# Mutating a minibinder against a putative nickel-responsive regulator

The target is a putative nickel-responsive regulator from a Candidatus Bathyarchaeota archaeon.

Target sequence: MVSKIIRTSITLPKDLIKELDKFVYSIKSDRSKIIQQAIRNFLSTPHEEEDKVAGSLIVVYNHDEHGLEEELTDIQHKFINLIVSNTHIHLDEYKCMLTIFVRGEFRNIRNMINKIIGKRGVLMVKESLVKI

Starting binder sequence: NIPTNVIELRRYLAKFVEKEMKRKDKKERKRRIRRLLERFQNANYGDMTVTATMTKDGYAIITVTAKGKTSTYIRFVQ

Predicted complex (target, then binder):
């Protein structure tokens, strides 16, 4: 689980170290652990088109937009191989939230996201993807 | 035509619930939706499995599953 530890030194802006130490103290952790987690989180971010990724997409849309739900369904059908599951929630009289759990190549997931973002009536798309 | 995948079937079933939600009588629409969910639960969908329930807190939940994929609809109906 834990690899051999190598000691090293880094230089950070004074205000950044101050913010880090305040957070570390608040959760009863240590500086090294939080820095390791930050680095791992950064490195887990997809960068290459062929990266295998998993995660979620959150799509908020106006369900009264004519034809939009059918278009979103058609997009999901086109990319069905990327979709593990989805959940549709009615938020209020006008808005729905569609959460799509995805797994596949970053290139293909990005293409699906771009098609969704481009639809009239889509109000927001948030994504949380990690390399796997 | 009959829906052929979990997403299309879930959307198809959800349309019936949304139609009843247009009723102004909250007690009547909840009763009708409860009956819809029972019919959905008892129907045959070939290789797709549907669960359709209403929670004590007033949520209608429709889940469609096939071939390792799942599509879910959640709607507050009170």

All structures and binding outcomes described here are computed predictions, not measurements.

## 1. Asn5→Ile + Ser71→Thr

The binder's loop residue Asn5 grazes target His77, while Ser71, on strand 3, hydrogen-bonds to target Asn86. The likely effect of the pair is that binding gets weaker. The mutant has no reliable pose; losing a polar group or adding a branch could each be responsible. The starting design remains the running best.

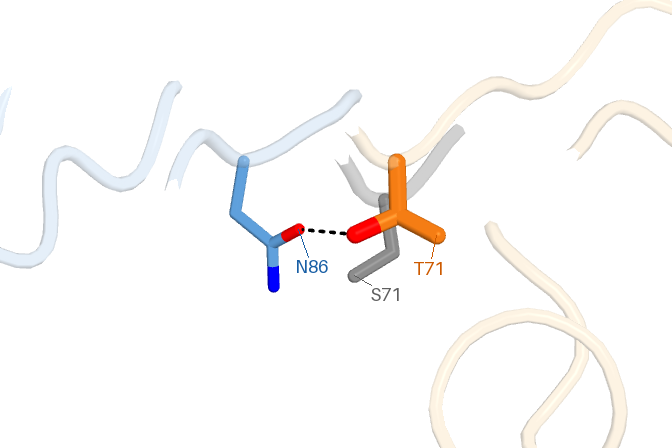
Ser71→Thr beside target Asn86, with the old side chain gray, the new one orange and the target blue. In every panel, a dashed line is a polar contact in that particular model; the text goes by what most predictions agree on, which may be fewer bonds.

## 2. Ile74→Arg + Arg75→Met

On binder strand 3, Ile74 rests against target Thr87 and Ile89 and shares backbone hydrogen bonds with His88 and His90. Binder Arg75 also touches His90. These mutations are predicted to yield a far looser binder. No dependable complex emerges, plausibly because a charge replaces a nonpolar contact, though either mutation could contribute.

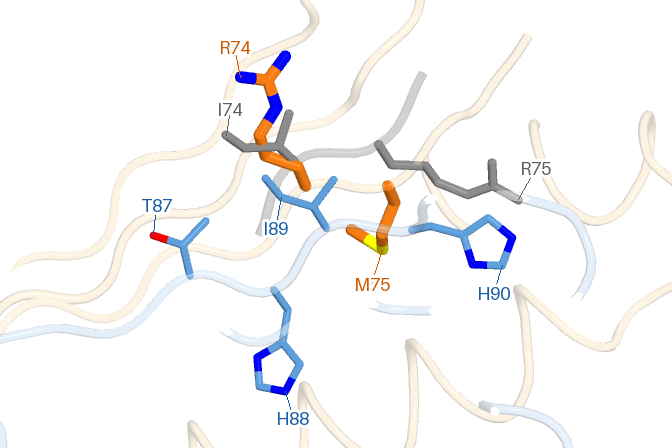
Ile74→Arg + Arg75→Met with target Thr87, His88, Ile89 and His90.

## 3. Arg11→His

Arg11, on binder helix 1, lies against the target's helical Glu69, Glu70 and Thr73. Checked in silico, histidine looks like an upgrade, and it joins the running best. His11 touches only Glu69, so the contacts do not explain the gain, but these glutamates apparently need no arginine opposite them.

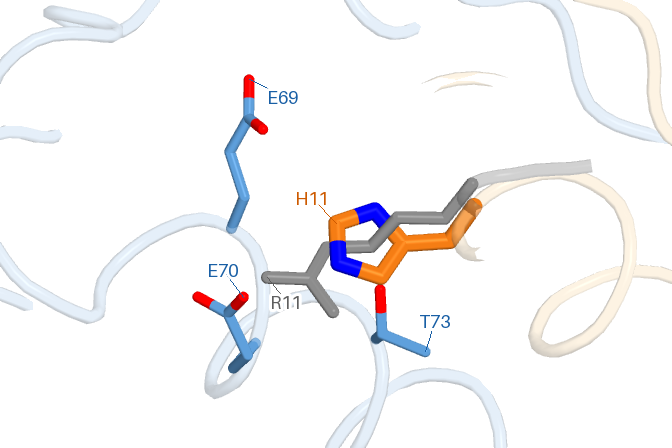
Arg11→His with target Glu69, Glu70 and Thr73.

## 4. Ile61→Val

Ile61, on binder strand 2, makes no lasting target contact. The predicted effect of valine is that binding gets neither stronger nor weaker. Val61 also stays off the interface, which probably explains the tolerance. Binder Arg75 gains a hydrogen bond to target His90, but the mutation is not kept.

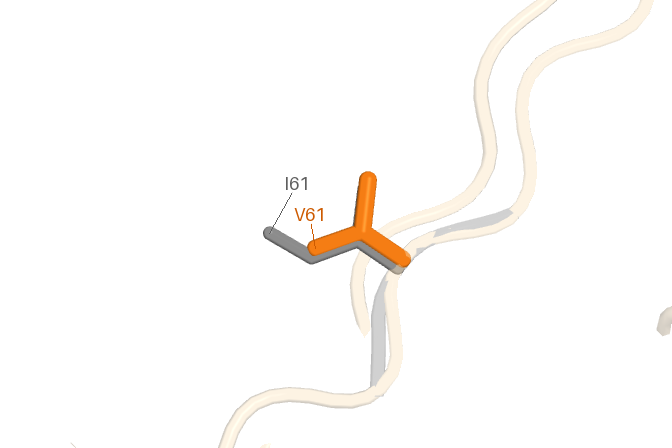
Ile61→Val, with no target residue near enough to draw.

## 5. Ile7→Leu + Thr72→Arg

Ile7, on binder helix 1, contacts target Gln76 and Ile83. Thr72, on strand 3, pairs its backbone with target Asn86 and His88 and touches Thr87. The modelled result is a looser binder, which is set aside. Leu7 meets target Gln76, His77 and Ile80, Arg72 preserves the threonine's contacts, and binder Glu8 loses its hydrogen bond to His77. The cost may lie in the rearranged helix contacts or in arginine's bulk.

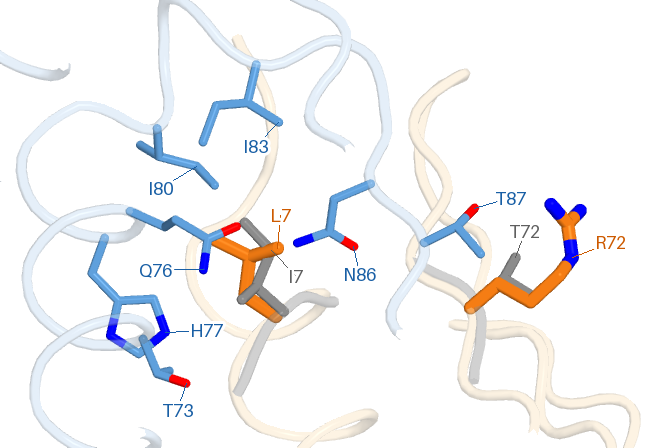
Ile7→Leu + Thr72→Arg with target residues including Gln76, His77, Ile80, Ile83 and Thr87.

## 6. Thr72→Ile

Binder Thr72 sits midway along the paired strand, against target Thr87. In silico, isoleucine looks like a severe downgrade, and the mutant cannot be placed with confidence. Isoleucine keeps the branching but is larger and lacks the hydroxyl, suggesting, consistently with the arginine mutant, that this site prefers a small polar side chain.

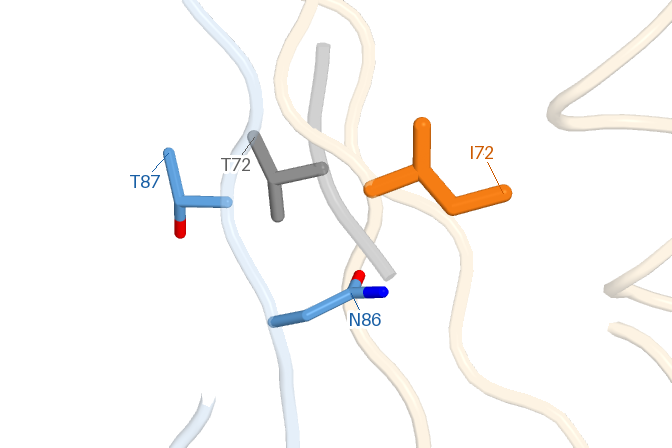
Thr72→Ile, laid onto the earlier design's pose, with target Asn86 and Thr87.

## 7. Tyr73→Lys + Arg75→Val

On binder strand 3, Tyr73 leans on target His88, and Arg75 on target His90. Binding is expected to get much weaker with this pair. Both new residues still reach their histidines, Lys73 forms a salt bridge with target Glu69, and binder Arg10 hydrogen-bonds to His88. These additions perhaps cannot replace the broad, flat groups of tyrosine and arginine.

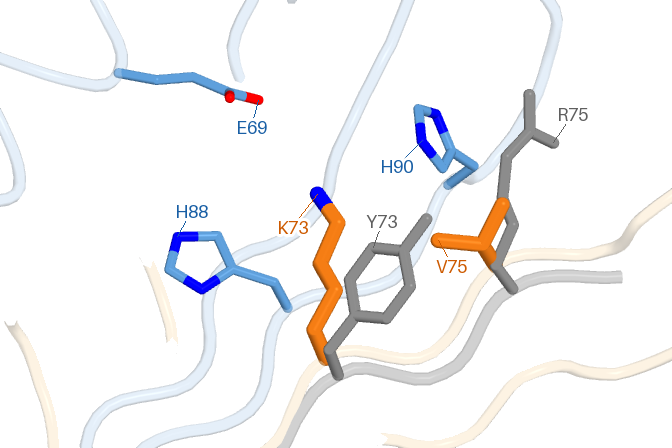
Tyr73→Lys + Arg75→Val with target Glu69, His88 and His90.

## 8. Glu8→Gln + Lys69→Thr

Glu8, on binder helix 1, touches and hydrogen-bonds to target His77. Lys69, on strand 3, lies against target Ile80 and bonds to the backbone of Ile80 and Ile83. The mutations yield a binder predicted to be about equivalent to the running best, and are not kept. Gln8 only brushes target Thr73, and Thr69 retains just the Ile83 bond. A new hydrogen bond from binder Asn5 to His77 may offset the losses.

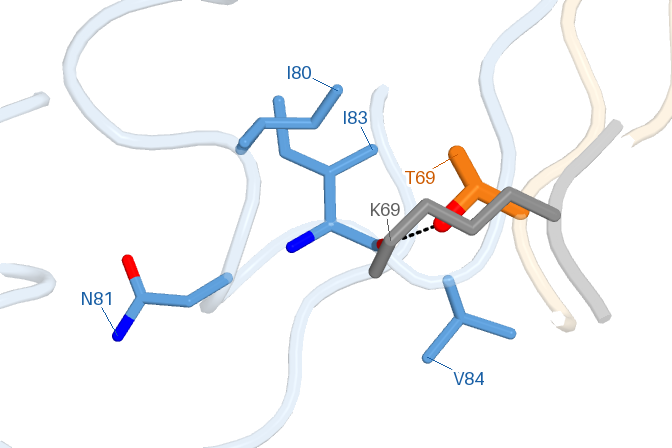
Lys69→Thr with target Ile80, Asn81, Ile83 and Val84.

## 9. Glu18→His + Arg75→Asn

Binder Glu18, on helix 1, and Arg75 both contact target His90, the glutamate also hydrogen-bonding to it. By computation, the pair looks like a downgrade. His18 merely skims target His63 and His90, while Asn75 still touches His90. Losing the glutamate's bond may outweigh the His90 contacts gained by binder Tyr73 and Ile74.

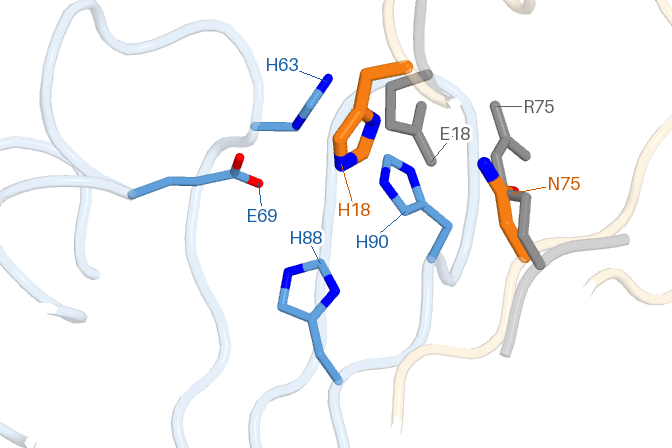
Glu18→His + Arg75→Asn with target His63, Glu69, His88 and His90.

## 10. Arg75→Glu

Here binder Arg75, lying against target His90, changes alone. The likely effect is that binding gets weaker. Glu75 adds a hydrogen bond to His90, but binder Glu18 now sits near the like-charged target Glu69. Reversing the charge may make this region too acidic, although every replacement so far also removes arginine's long, flat-ended shape.

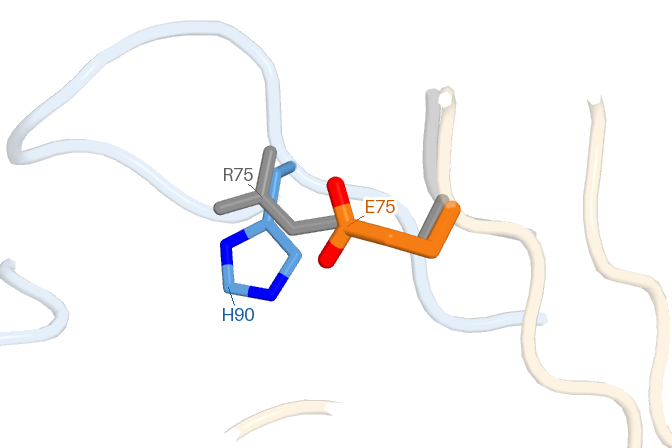
Arg75→Glu with target His90.

## 11. Glu8→Leu + Tyr12→Glu

On binder helix 1, Glu8 hydrogen-bonds to target His77, whereas Tyr12 has no persistent target contact. Together the mutations are predicted to yield a tighter binder, and both are carried forward. Leu8 rests on His77, and Glu12 stays off the interface. Binder Asn5 and His11 gain hydrogen bonds to target His77 and Thr73, respectively. Leucine may cover the His77 ring while Asn5 takes over the polar role, but neither mutation can be credited alone.

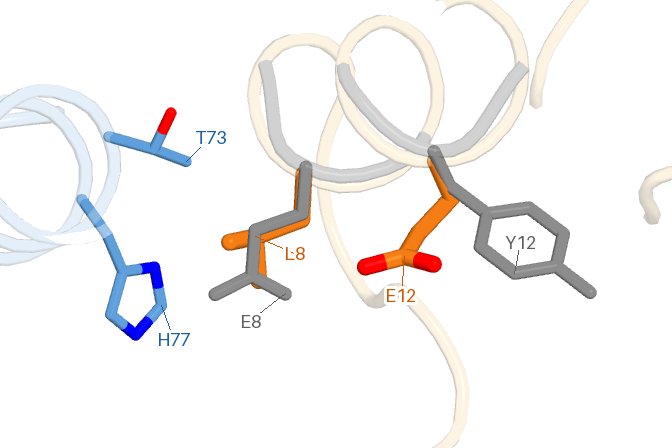
Glu8→Leu + Tyr12→Glu with target Thr73 and His77.

## 12. Leu8→Phe + Gly68→Ser

Binder Leu8 contacts target His77, and the binder's loop residue Gly68 just reaches target Val84. Checked in silico, this mutant looks like a downgrade. Phe8 spans target Thr73 and His77, while Ser68 remains marginal. The ring may be too bulky, or the loop may need glycine's flexibility; the contacts do not settle it.

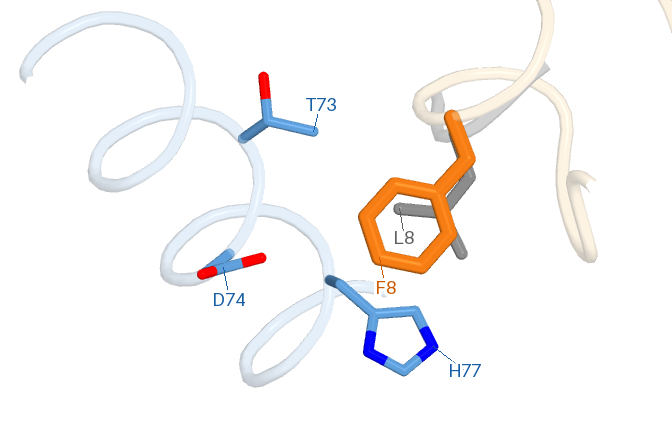
Leu8→Phe with target Thr73, Asp74 and His77.

## 13. Thr70→Gln + Arg75→Tyr

On binder strand 3, Thr70 makes backbone hydrogen bonds with target Val84 and Asn86, and Arg75 meets target His90. The predicted effect is that binding gets far weaker. No trustworthy pose results. Losing a strand-favoring threonine could loosen the pairing, and losing Arg75 may also matter.

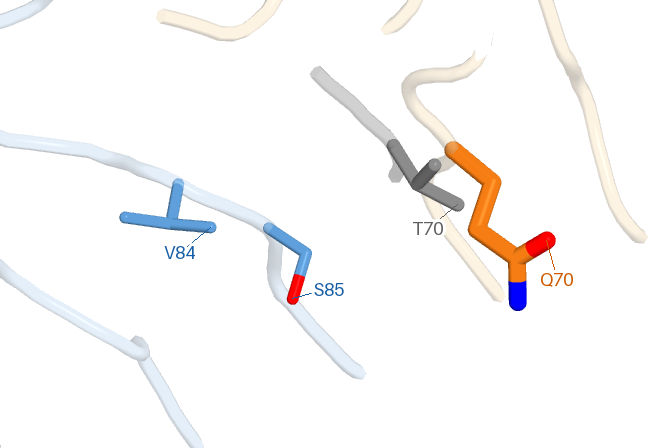
Thr70→Gln with target Val84 and Ser85.

## 14. Glu18→Asp

Binder Glu18 touches and hydrogen-bonds to target His90. Shortening it by one carbon yields a looser binder in the model. Asp18 keeps the bond but touches target His63 and approaches the negative Glu69. Binder Asn5 and Leu8 lose target His77, and binder Ile7 loses target Gln76, suggesting that the shorter reach displaces helix 1.

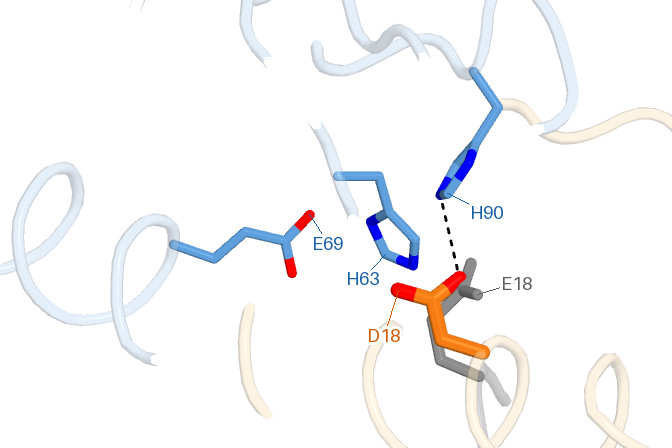
Glu18→Asp with target His63, Glu69 and His90.

## 15. Asn5→His + Glu18→Lys

Binder Asn5 and Glu18 hydrogen-bond to target His77 and His90, respectively. Computationally, the pair looks like a major downgrade. Both bonds vanish, and Lys18 instead forms a salt bridge with target Glu69. Binder Ile7 and Leu8 lose contacts while the binder's first two residues gain some, so the helix again seems to shift.

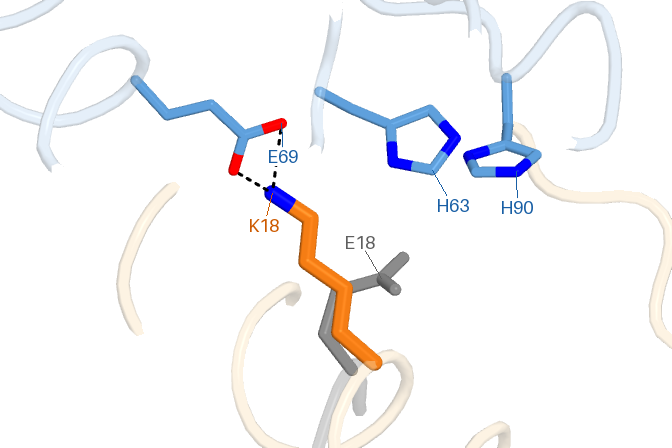
Glu18→Lys with target His63, Glu69 and His90.

## 16. Asn5→Asp + Thr53→Glu

Binder Asn5 hydrogen-bonds to target His77, while Thr53, on strand 1, has no stable target contact. The likely effect is that binding gets stronger, and both mutations are kept. Asp5 retains the bond and also touches target Ile80, although binder Ile7 loses target Ile83. Glu53 stays off the interface. A carboxylate may partner histidine better than an amide does, but its contribution is not isolated.

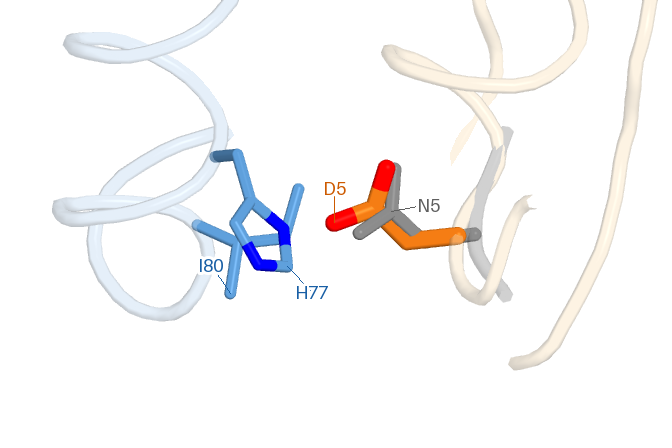
Asn5→Asp with target His77 and Ile80.

## What the target wants from a binder

The best design carries Asn5→Asp + Glu8→Leu + Arg11→His + Tyr12→Glu + Thr53→Glu. It is predicted to bind far better than the starting design, with a confidently modelled interface.

Final binder sequence: NIPTDVILLRHELAKFVEKEMKRKDKKERKRRIRRLLERFQNANYGDMTVTAEMTKDGYAIITVTAKGKTSTYIRFVQ

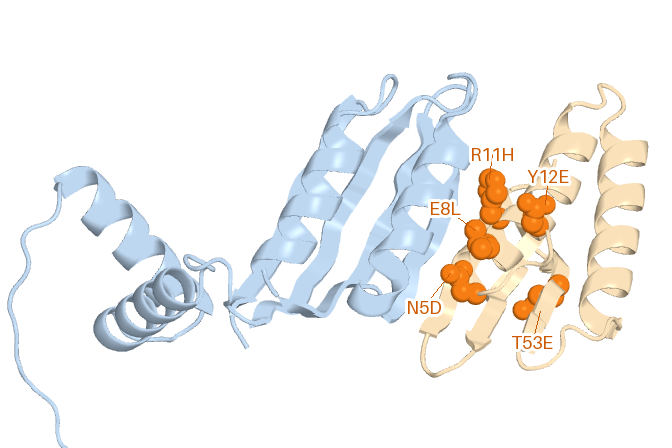
The final complex, with the target pale blue, the binder pale orange and side chains that differ from the start as orange spheres.

The predictions favor a binder whose strand 3 pairs with the target backbone from Val84 to His88. Along that binder strand they favor threonines at 70 and 72, an aromatic Tyr73, a nonpolar Ile74 and a long, positive Arg75, though only 72 and 75 are tested singly.

Against the target helix, they favor a small hydrogen-bond acceptor at binder position 5 and a medium nonpolar residue at 8, both meeting target His77, with isoleucine at 7 and histidine at 11. Of these, only His11 is supported by a single mutation. Binder position 18 does best with glutamate's full reach to target His90.

The predictions argue against larger side chains at binder position 72, replacing Arg75, and shortening or reversing the charge of Glu18. An added salt bridge or hydrogen bond is not enough by itself, since several mutants gain one and are still predicted to bind more weakly.